# Shaping a nanobody against a RelE/ParE family toxin

The target is a RelE/ParE family toxin from a type II toxin-antitoxin system in Bacteroidota.

Target sequence: MANSTSFTSTLSSRAQKEITQAWGWYEERQQGLGDRFVKEIIARIHKIEQSPDRHPTRYRYYKETPVPVFPFLIIYRINKRKRTVRIVSIFHTSLNPRKKY

The binding site is largely helical, with a strand along one edge. The binder is a nanobody of 119 residues, numbered sequentially rather than by an antibody scheme.

Starting sequence: EVQLLESGGGLVQPGGSLRLSCAASGRTLAIKSMAWFRQAPGKERELVSEIRFGGKTNYADSVKGRFTISRDNSKNTLYLQMNSLKPEDTAVYYCNARTWSVRGDADYWGQGTLVTVSS

In silico complex, binder last:
Amino acid sequence: MANSTSFTSTLSSRAQKEITQAWGWYEERQQGLGDRFVKEIIARIHKIEQSPDRHPTRYRYYKETPVPVFPFLIIYRINKRKRTVRIVSIFHTSLNPRKKY
Amino acid sequence: EVQLLESGGGLVQPGGSLRLSCAASGRTLAIKSMAWFRQAPGKERELVSEIRFGGKTNYADSVKGRFTISRDNSKNTLYLQMNSLKPEDTAVYYCNARTWSVRGDADYWGQGTLVTVSS
Repeated sequence: MANSTSFTSTLSSRAQKEITQAWGWYEERQQGLGDRFVKEIIARIHKIEQSPDRHPTRYRYYKETPVPVFPFLIIYRINKRKRTVRIVSIFHTSLNPRKKY
Repeated sequence: EVQLLESGGGLVQPGGSLRLSCAASGRTLAIKSMAWFRQAPGKERELVSEIRFGGKTNYADSVKGRFTISRDNSKNTLYLQMNSLKPEDTAVYYCNARTWSVRGDADYWGQGTLVTVSS
């Protein structure tokens, strides 16, 4: 049961597609690697929900944090009034930074 | 932390069709796979069809070619299109979701929806 002080999160359609595509790519290279990728993302999102202000704001109201082990960033926004976090993108760090937002 | 709600069951004649739905809510990103199971009176619950993360599907031999499992990511909803229904398809159909968790995989079940195929 979630603590009433923690935030809840949602994923954008962009982030959902990015996760699925990366999962498939990793599974093609090694069975189980895509599953590990998704587990790292789930764990990091859980930490974001517990302390969403912990990471610095990079552009306007977007915040970002690295995914452990994998070359991805989680890009998100906070709505403090609604106590929600919107996961905007799971962005591969080798891509053009102008495509983050 | 996933909740599942089935709908779409009912009474249908042999050869007919039904579409079952299962709405998923809660921490749906953690869902590793979703499935339909069924249980006829006096029988054990059996797997009907499964869809895994990334879209790969599996079917029980008894339903191949007649049933189609699908998932709508935008609605977090699992579907089972059941065509060419037979009396032996009569059962309570259950939605299942399996999740990644720190303590291993966890299963979540819906309440079930009754499908009756009868003349």

The structures and binding effects described here may be plausible, but all are computed predictions, not measurements.

The site combines hydrophobic target residues (L11, I19, W23, V38, I42) with charged ones (D35, K39, E49). At the start, the binder's CDR1 loop places L29 against target L11 and I42, while its R27 forms a salt bridge with target E49. In CDR2, F53 meets target I19, W23 and V38. In CDR3, W100 lies across target D35, V38, K39 and I42. Every mutation is in the binder, and each variant is built on the running best, initially the starting design.

## The three loops on the helical face

After A30T, F53Y, G54P and W100Y, the binder is predicted to hold the target more loosely than the running best does. Both large aromatic contacts change, as do A30, which grazes target I42, and G54, which grazes target T20 and W23. The variant has no reliable modelled pose, so the loss cannot be traced to any one mutation.

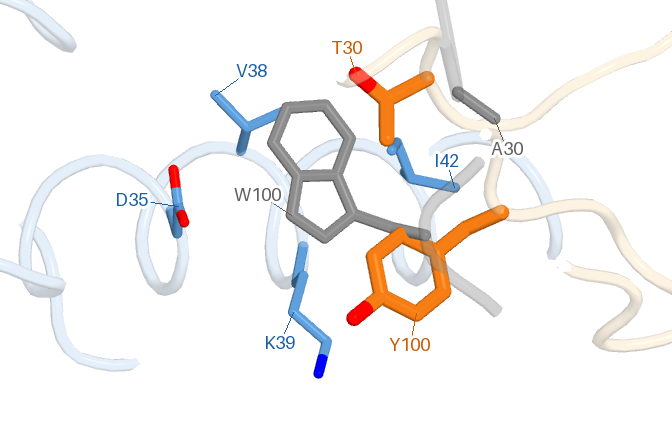
W100Y and A30T laid onto the earlier design's pose, with old side chains in gray, new ones in orange, and target D35, V38, K39 and I42 in blue. Dashes in these pictures mark polar contacts in a single prediction; the text goes by what most predictions agree on, which may be fewer bonds.

The variant with F53L, G54F, T99K and W100Y is expected to bind worse. It alters the same two aromatics, puts a bulky ring at position 54, and adds a charge at position 99, which has no lasting target contact in the running best. Its placement is uncertain and the cause unresolved. The starting design stays.

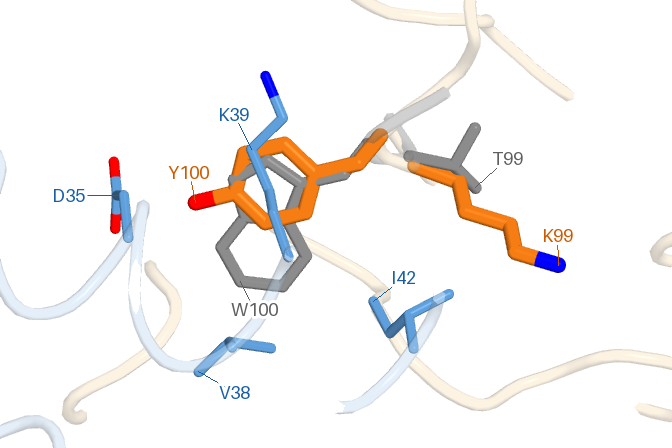
W100Y and T99K laid onto the earlier design's pose, beside target D35, V38, K39 and I42.

With A30L and V102P, predicted binding goes up. Where alanine only brushes target I42, L30 reaches target L11, I19, V38 and I42. P102 rests against target H46, whereas the valine has no steady partner. Binder L29 trades target I42 for S9, T10 and I45, and binder F53 leaves target V38. Leucine plausibly buries more hydrophobic surface, and proline may stiffen CDR3, but their contributions cannot be separated. Both are carried forward.

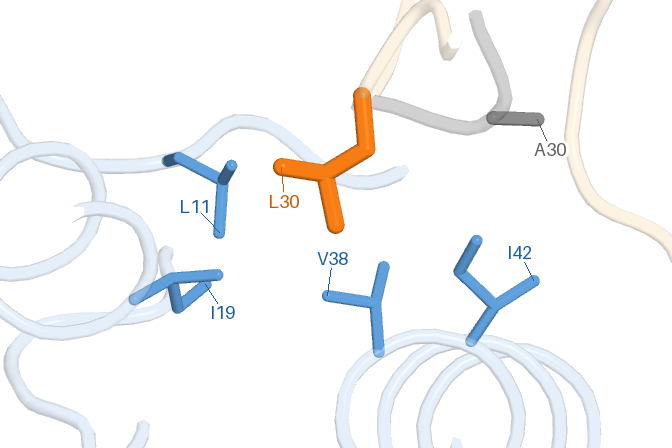
A30L among target L11, I19, V38 and I42.

After L30V, W100F, S101R and A106V, the modelled hold is far looser than that of the running best. The mutations shrink two well-packed side chains, L30 and W100, and remove the tryptophan's hydrogen-bond donor. Beforehand, S101 only skims target K39 and A106 makes no steady contact. No dependable pose shows which change matters, and none is kept.

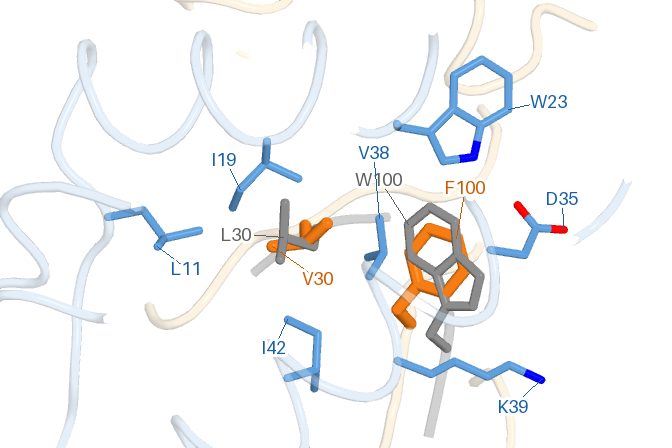
W100F and L30V with target L11, I19, W23, D35, V38, K39 and I42.

The variant with L30V, F53L, W100Y and S101R is predicted to bind better, and becomes the running best. Y100 gives up the tryptophan's contact with target I42, but still lies against D35, V38 and K39 and adds hydrogen bonds to target W23 and D35. V30 keeps target I19, V38 and I42 while losing L11. L53 touches target T20 and W23, as the phenylalanine does just before this change, and R101 merely skims target K39. Binder L29 and P102 both gain contact with target I42.

Tyrosine's hydroxyl can donate and accept hydrogen bonds, an appealing explanation for the gain. Yet W100Y, L30V and S101R each appear in earlier losing variants, so the credit belongs to the combination.

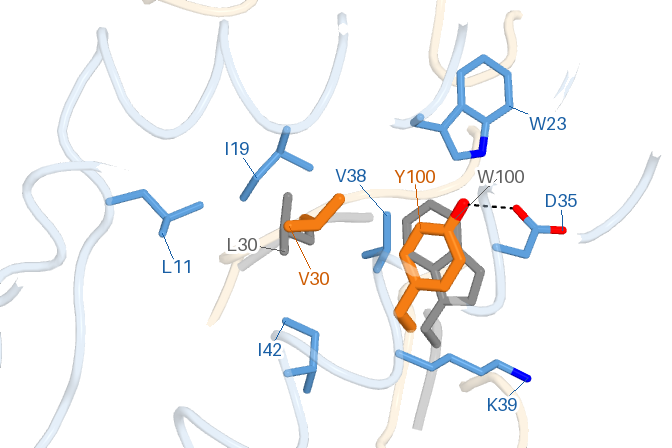
W100Y and L30V with target L11, I19, W23, D35, V38, K39 and I42.

## Around target W23 and D35

With L53H, computed binding drops sharply. Histidine sits against target T20 and W23 just as leucine does, but binder Y100 loses its hydrogen bond to W23. A polar ring here may cover W23 less favorably and disturb its pairing with CDR3. A mutation can thus keep its own contacts while costing another loop one. L53 stays.

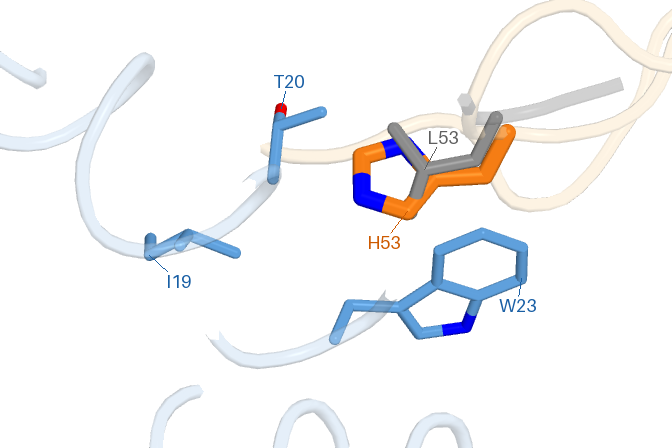
L53H beside target I19, T20 and W23.

After Y100V and G104A, the binder is expected to hold on far more loosely than the running best. Valine has neither the ring that covers target V38 and K39 nor the hydroxyl that links target W23 and D35. G104 only brushes target K39, though alanine could restrict the loop's shape. Without a trustworthy pose, both explanations remain inferences.

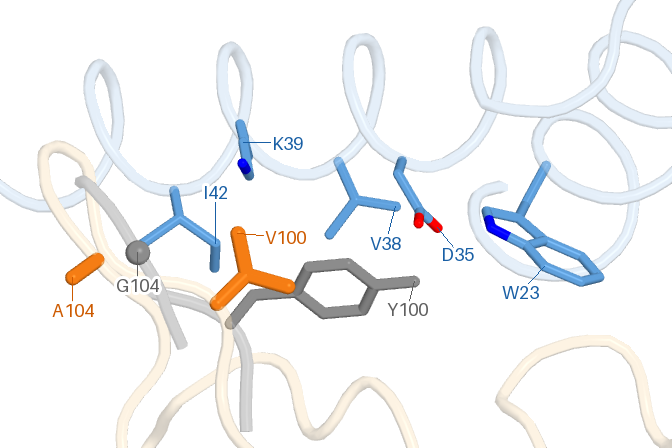
Y100V and G104A with target W23, D35, V38, K39 and I42.

The K32L and G54A variant is predicted to bind much worse. K32, in CDR1, forms a salt bridge with target D35, which leucine cannot do. Alanine adds a methyl group where G54 passes close to target T20 and W23. Lost charge pairing or crowding could be responsible, but the variant cannot be placed with confidence.

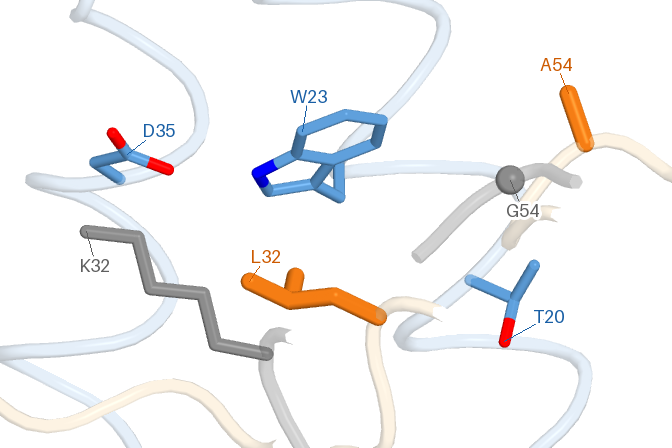
G54A and K32L near target T20, W23 and D35.

With R27Q, K32T, G54A and Y100H, predicted binding falls steeply. The binder loses the charges that pair with target E49 and D35, and the glycine beside target W23 is replaced again. Histidine is shorter than tyrosine and may not reach the same hydrogen-bond partners. The new contacts are uncertain, and the running best is unchanged.

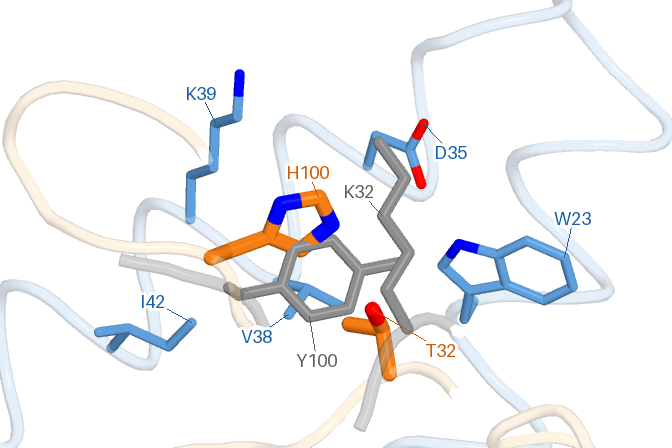
Y100H and K32T with target W23, D35, V38, K39 and I42.

## The edges of the site

After L29S and P102T, the binder's modelled grip is looser than that of the running best. L29 lies against target S9, T10 and I42, whereas serine only grazes L11. P102 covers target I42, A43 and H46, of which threonine keeps just A43. Binder T28 gains hydrogen bonds to target S9 and contact with L11, while binder D105 loses its salt bridge to target K39. The new interactions apparently do not repay the losses.

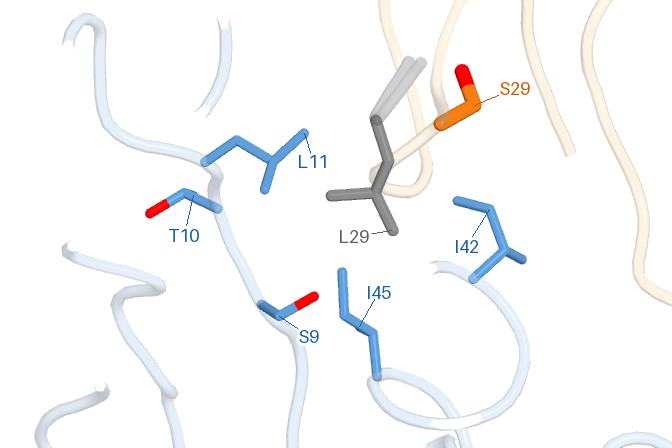
L29S beside target S9, T10, L11, I42 and I45.

The P102Y variant is expected to bind about equally well. Tyrosine retains target A43 and H46 but not I42, and the salt bridges from binder R27 to target E49 and binder D105 to target K39 both disappear. Perhaps the broad ring compensates, or these bridges contribute little. The running best keeps proline.

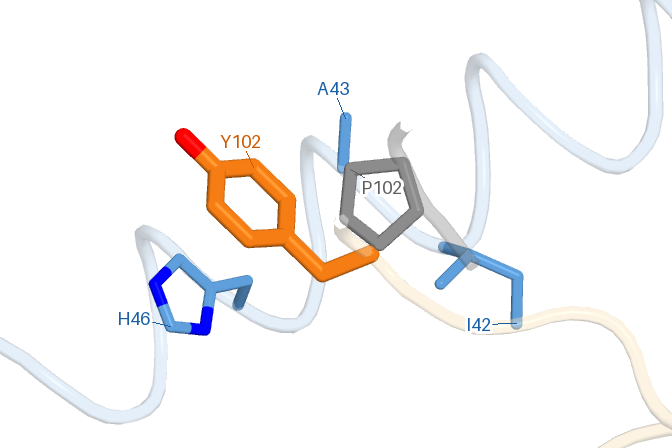
P102Y with target I42, A43 and H46.

With R27K and L53F, computed binding goes down a long way. Lysine preserves the salt bridge to target E49, and phenylalanine adds target I19 to the leucine's contacts with T20 and W23. These contacts do not explain the loss, and neither mutation is kept.

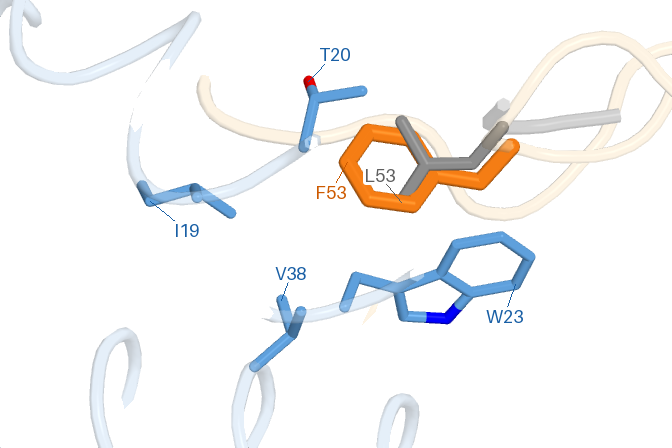
L53F with target I19, T20, W23 and V38.

After G54N, the binder is predicted to hold on more loosely than the running best. Glycine only skirts target T20 and W23. Asparagine settles against W23, but neighboring binder L53 loses its contact with target T20. The added side chain may displace CDR2, or the loop may need glycine's backbone freedom.

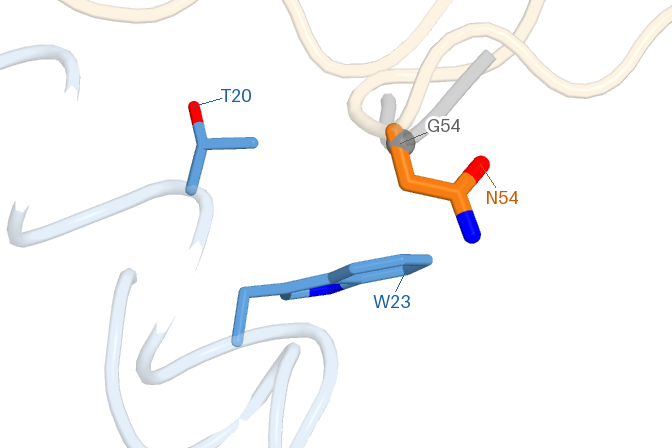
G54N beside target T20 and W23.

## The hydrophobic patch and its surroundings

The L53R and Y100F variant is modelled as binding far worse. Arginine brings a charge to the leucine's place against target T20 and W23, and phenylalanine lacks the hydroxyl for bonding to target W23 and D35. Either could be costly, but no reliable pose emerges to distinguish them.

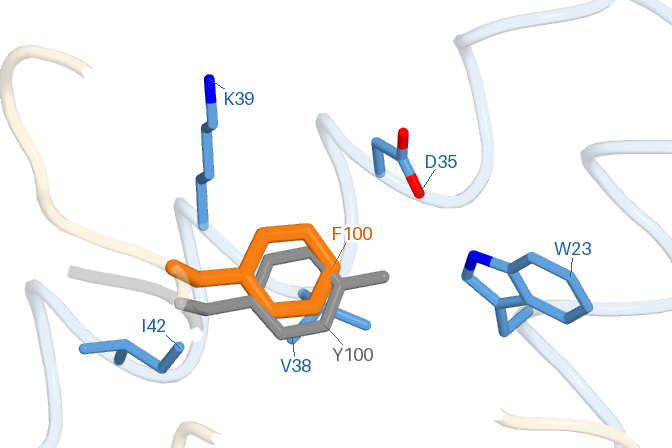
Y100F with target W23, D35, V38, K39 and I42.

With V30T alone, predicted binding drops greatly. Valine nestles among target I19, V38 and I42. Threonine has nearly the same shape, with a hydroxyl replacing one methyl group. Although its pose is uncertain, the likely problem is polarity: a hydroxyl buried among these side chains would give up water without finding a new partner.

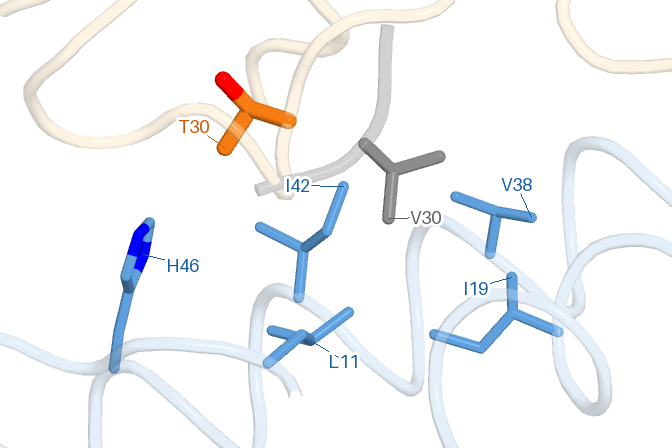
V30T with target L11, I19, V38, I42 and H46.

After R27L and R101E, the binder is expected to hold on about as tightly as the running best. The salt bridge to target E49 vanishes, and L27 finds no steady partner. Position 101 reverses charge and exchanges a faint contact with target K39 for one with I42, while binder P102 loses target A43. Unless opposing effects cancel, neither arginine contributes much. The mutations are not carried forward.

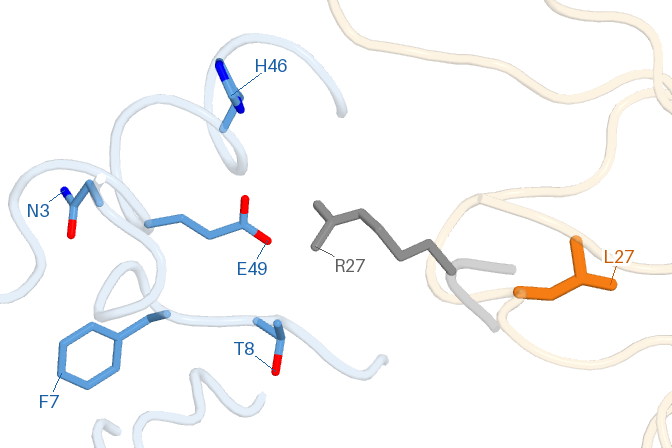
R27L with target N3, F7, T8, H46 and E49.

The variant with L53W, G54P, Y100D and P102A is predicted to bind much worse. CDR2 becomes bulkier and more rigid beside target W23. Aspartate replaces the tyrosine with a negative charge that could repel target D35, and alanine offers less surface than proline to target I42, A43 and H46. With no dependable pose, the blame cannot be divided.

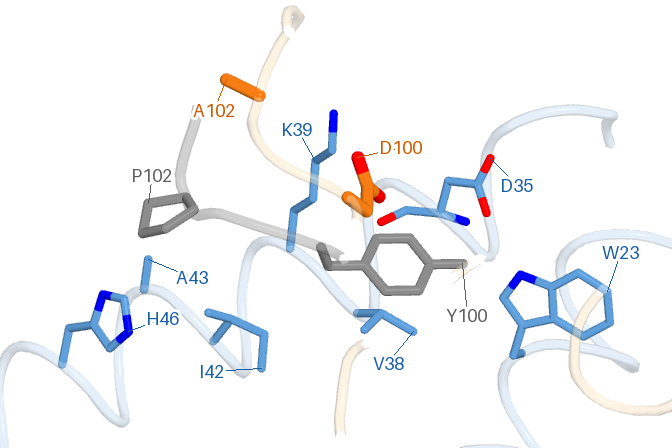
Y100D and P102A laid onto the earlier design's pose, with target W23, D35, V38, K39, I42, A43 and H46.

With L53A and Y100K, computed binding falls heavily. Alanine removes most of the side chain that meets target T20 and W23. Lysine could in principle pair with target D35, but it lacks tyrosine's flat ring and would lie near target K39, another positive charge. The pose is too uncertain to confirm either idea.

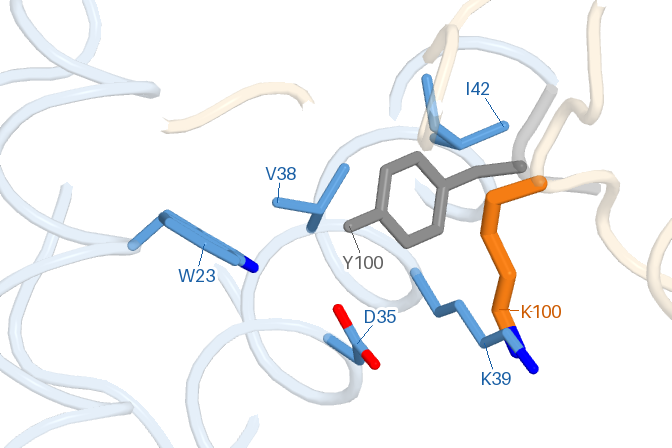
Y100K laid onto the earlier design's pose, with target W23, D35, V38, K39 and I42.

After T28I, the binder is predicted to hold the target more tightly than the running best does, and the mutation is kept. Neither threonine nor isoleucine at this CDR1 position touches the target steadily, and binder L29 loses its contact with target T10. The contacts leave the gain unexplained, though an effect on loop shape is possible.

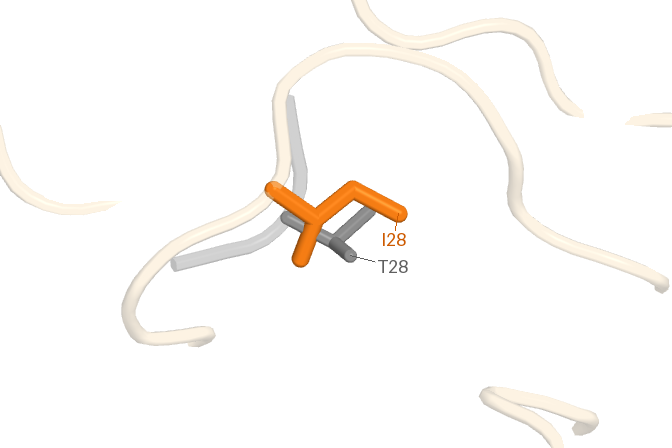
T28I, with no target residue close enough to be drawn.

## What the target wants from a binder

The best design overall carries T28I, A30V, F53L, W100Y, S101R and V102P. Its interface is confidently modelled, and it is predicted to bind far better than the start.

Final sequence: EVQLLESGGGLVQPGGSLRLSCAASGRILVIKSMAWFRQAPGKERELVSEIRLGGKTNYADSVKGRFTISRDNSKNTLYLQMNSLKPEDTAVYYCNARTYRPRGDADYWGQGTLVTVSS

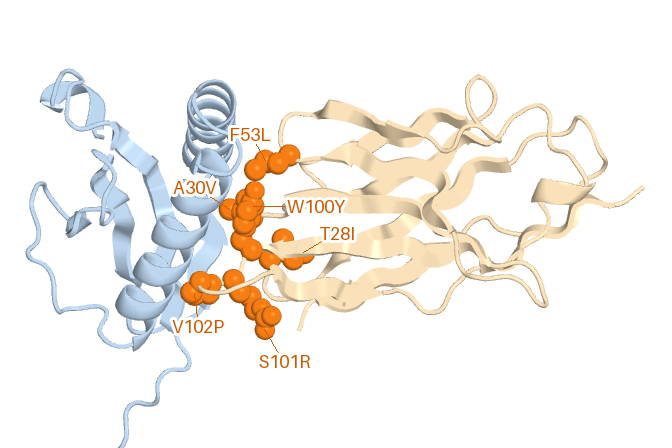
The whole final complex, with the target in pale blue, the binder in pale orange, and side chains that differ from the start as orange spheres.

The predictions favor a nonpolar CDR1 surface, with binder V30 against target I19, V38 and I42, and binder L29 against target S9, I42 and I45. Isoleucine is preferred to threonine at binder position 28, for no evident contact reason. Around target W23, they favor leucine at binder position 53, glycine at 54, and a tyrosine at 100 that combines ring packing with hydrogen bonds to target W23 and D35.

Binder K32 and D105 supply salt bridges to target D35 and K39, respectively, though neither is tested alone. Binder position 102 accepts proline or tyrosine against target A43 and H46. Positions 27 and 101 appear more permissive, and binder R27 ends up hydrogen-bonded to target T8 instead of paired with E49.

The clearest things to avoid, judging by single mutations, are a polar group at binder position 30, histidine at 53 and asparagine at 54. Every variant that replaces Y100 or K32 is also predicted to bind far worse, although always alongside other mutations.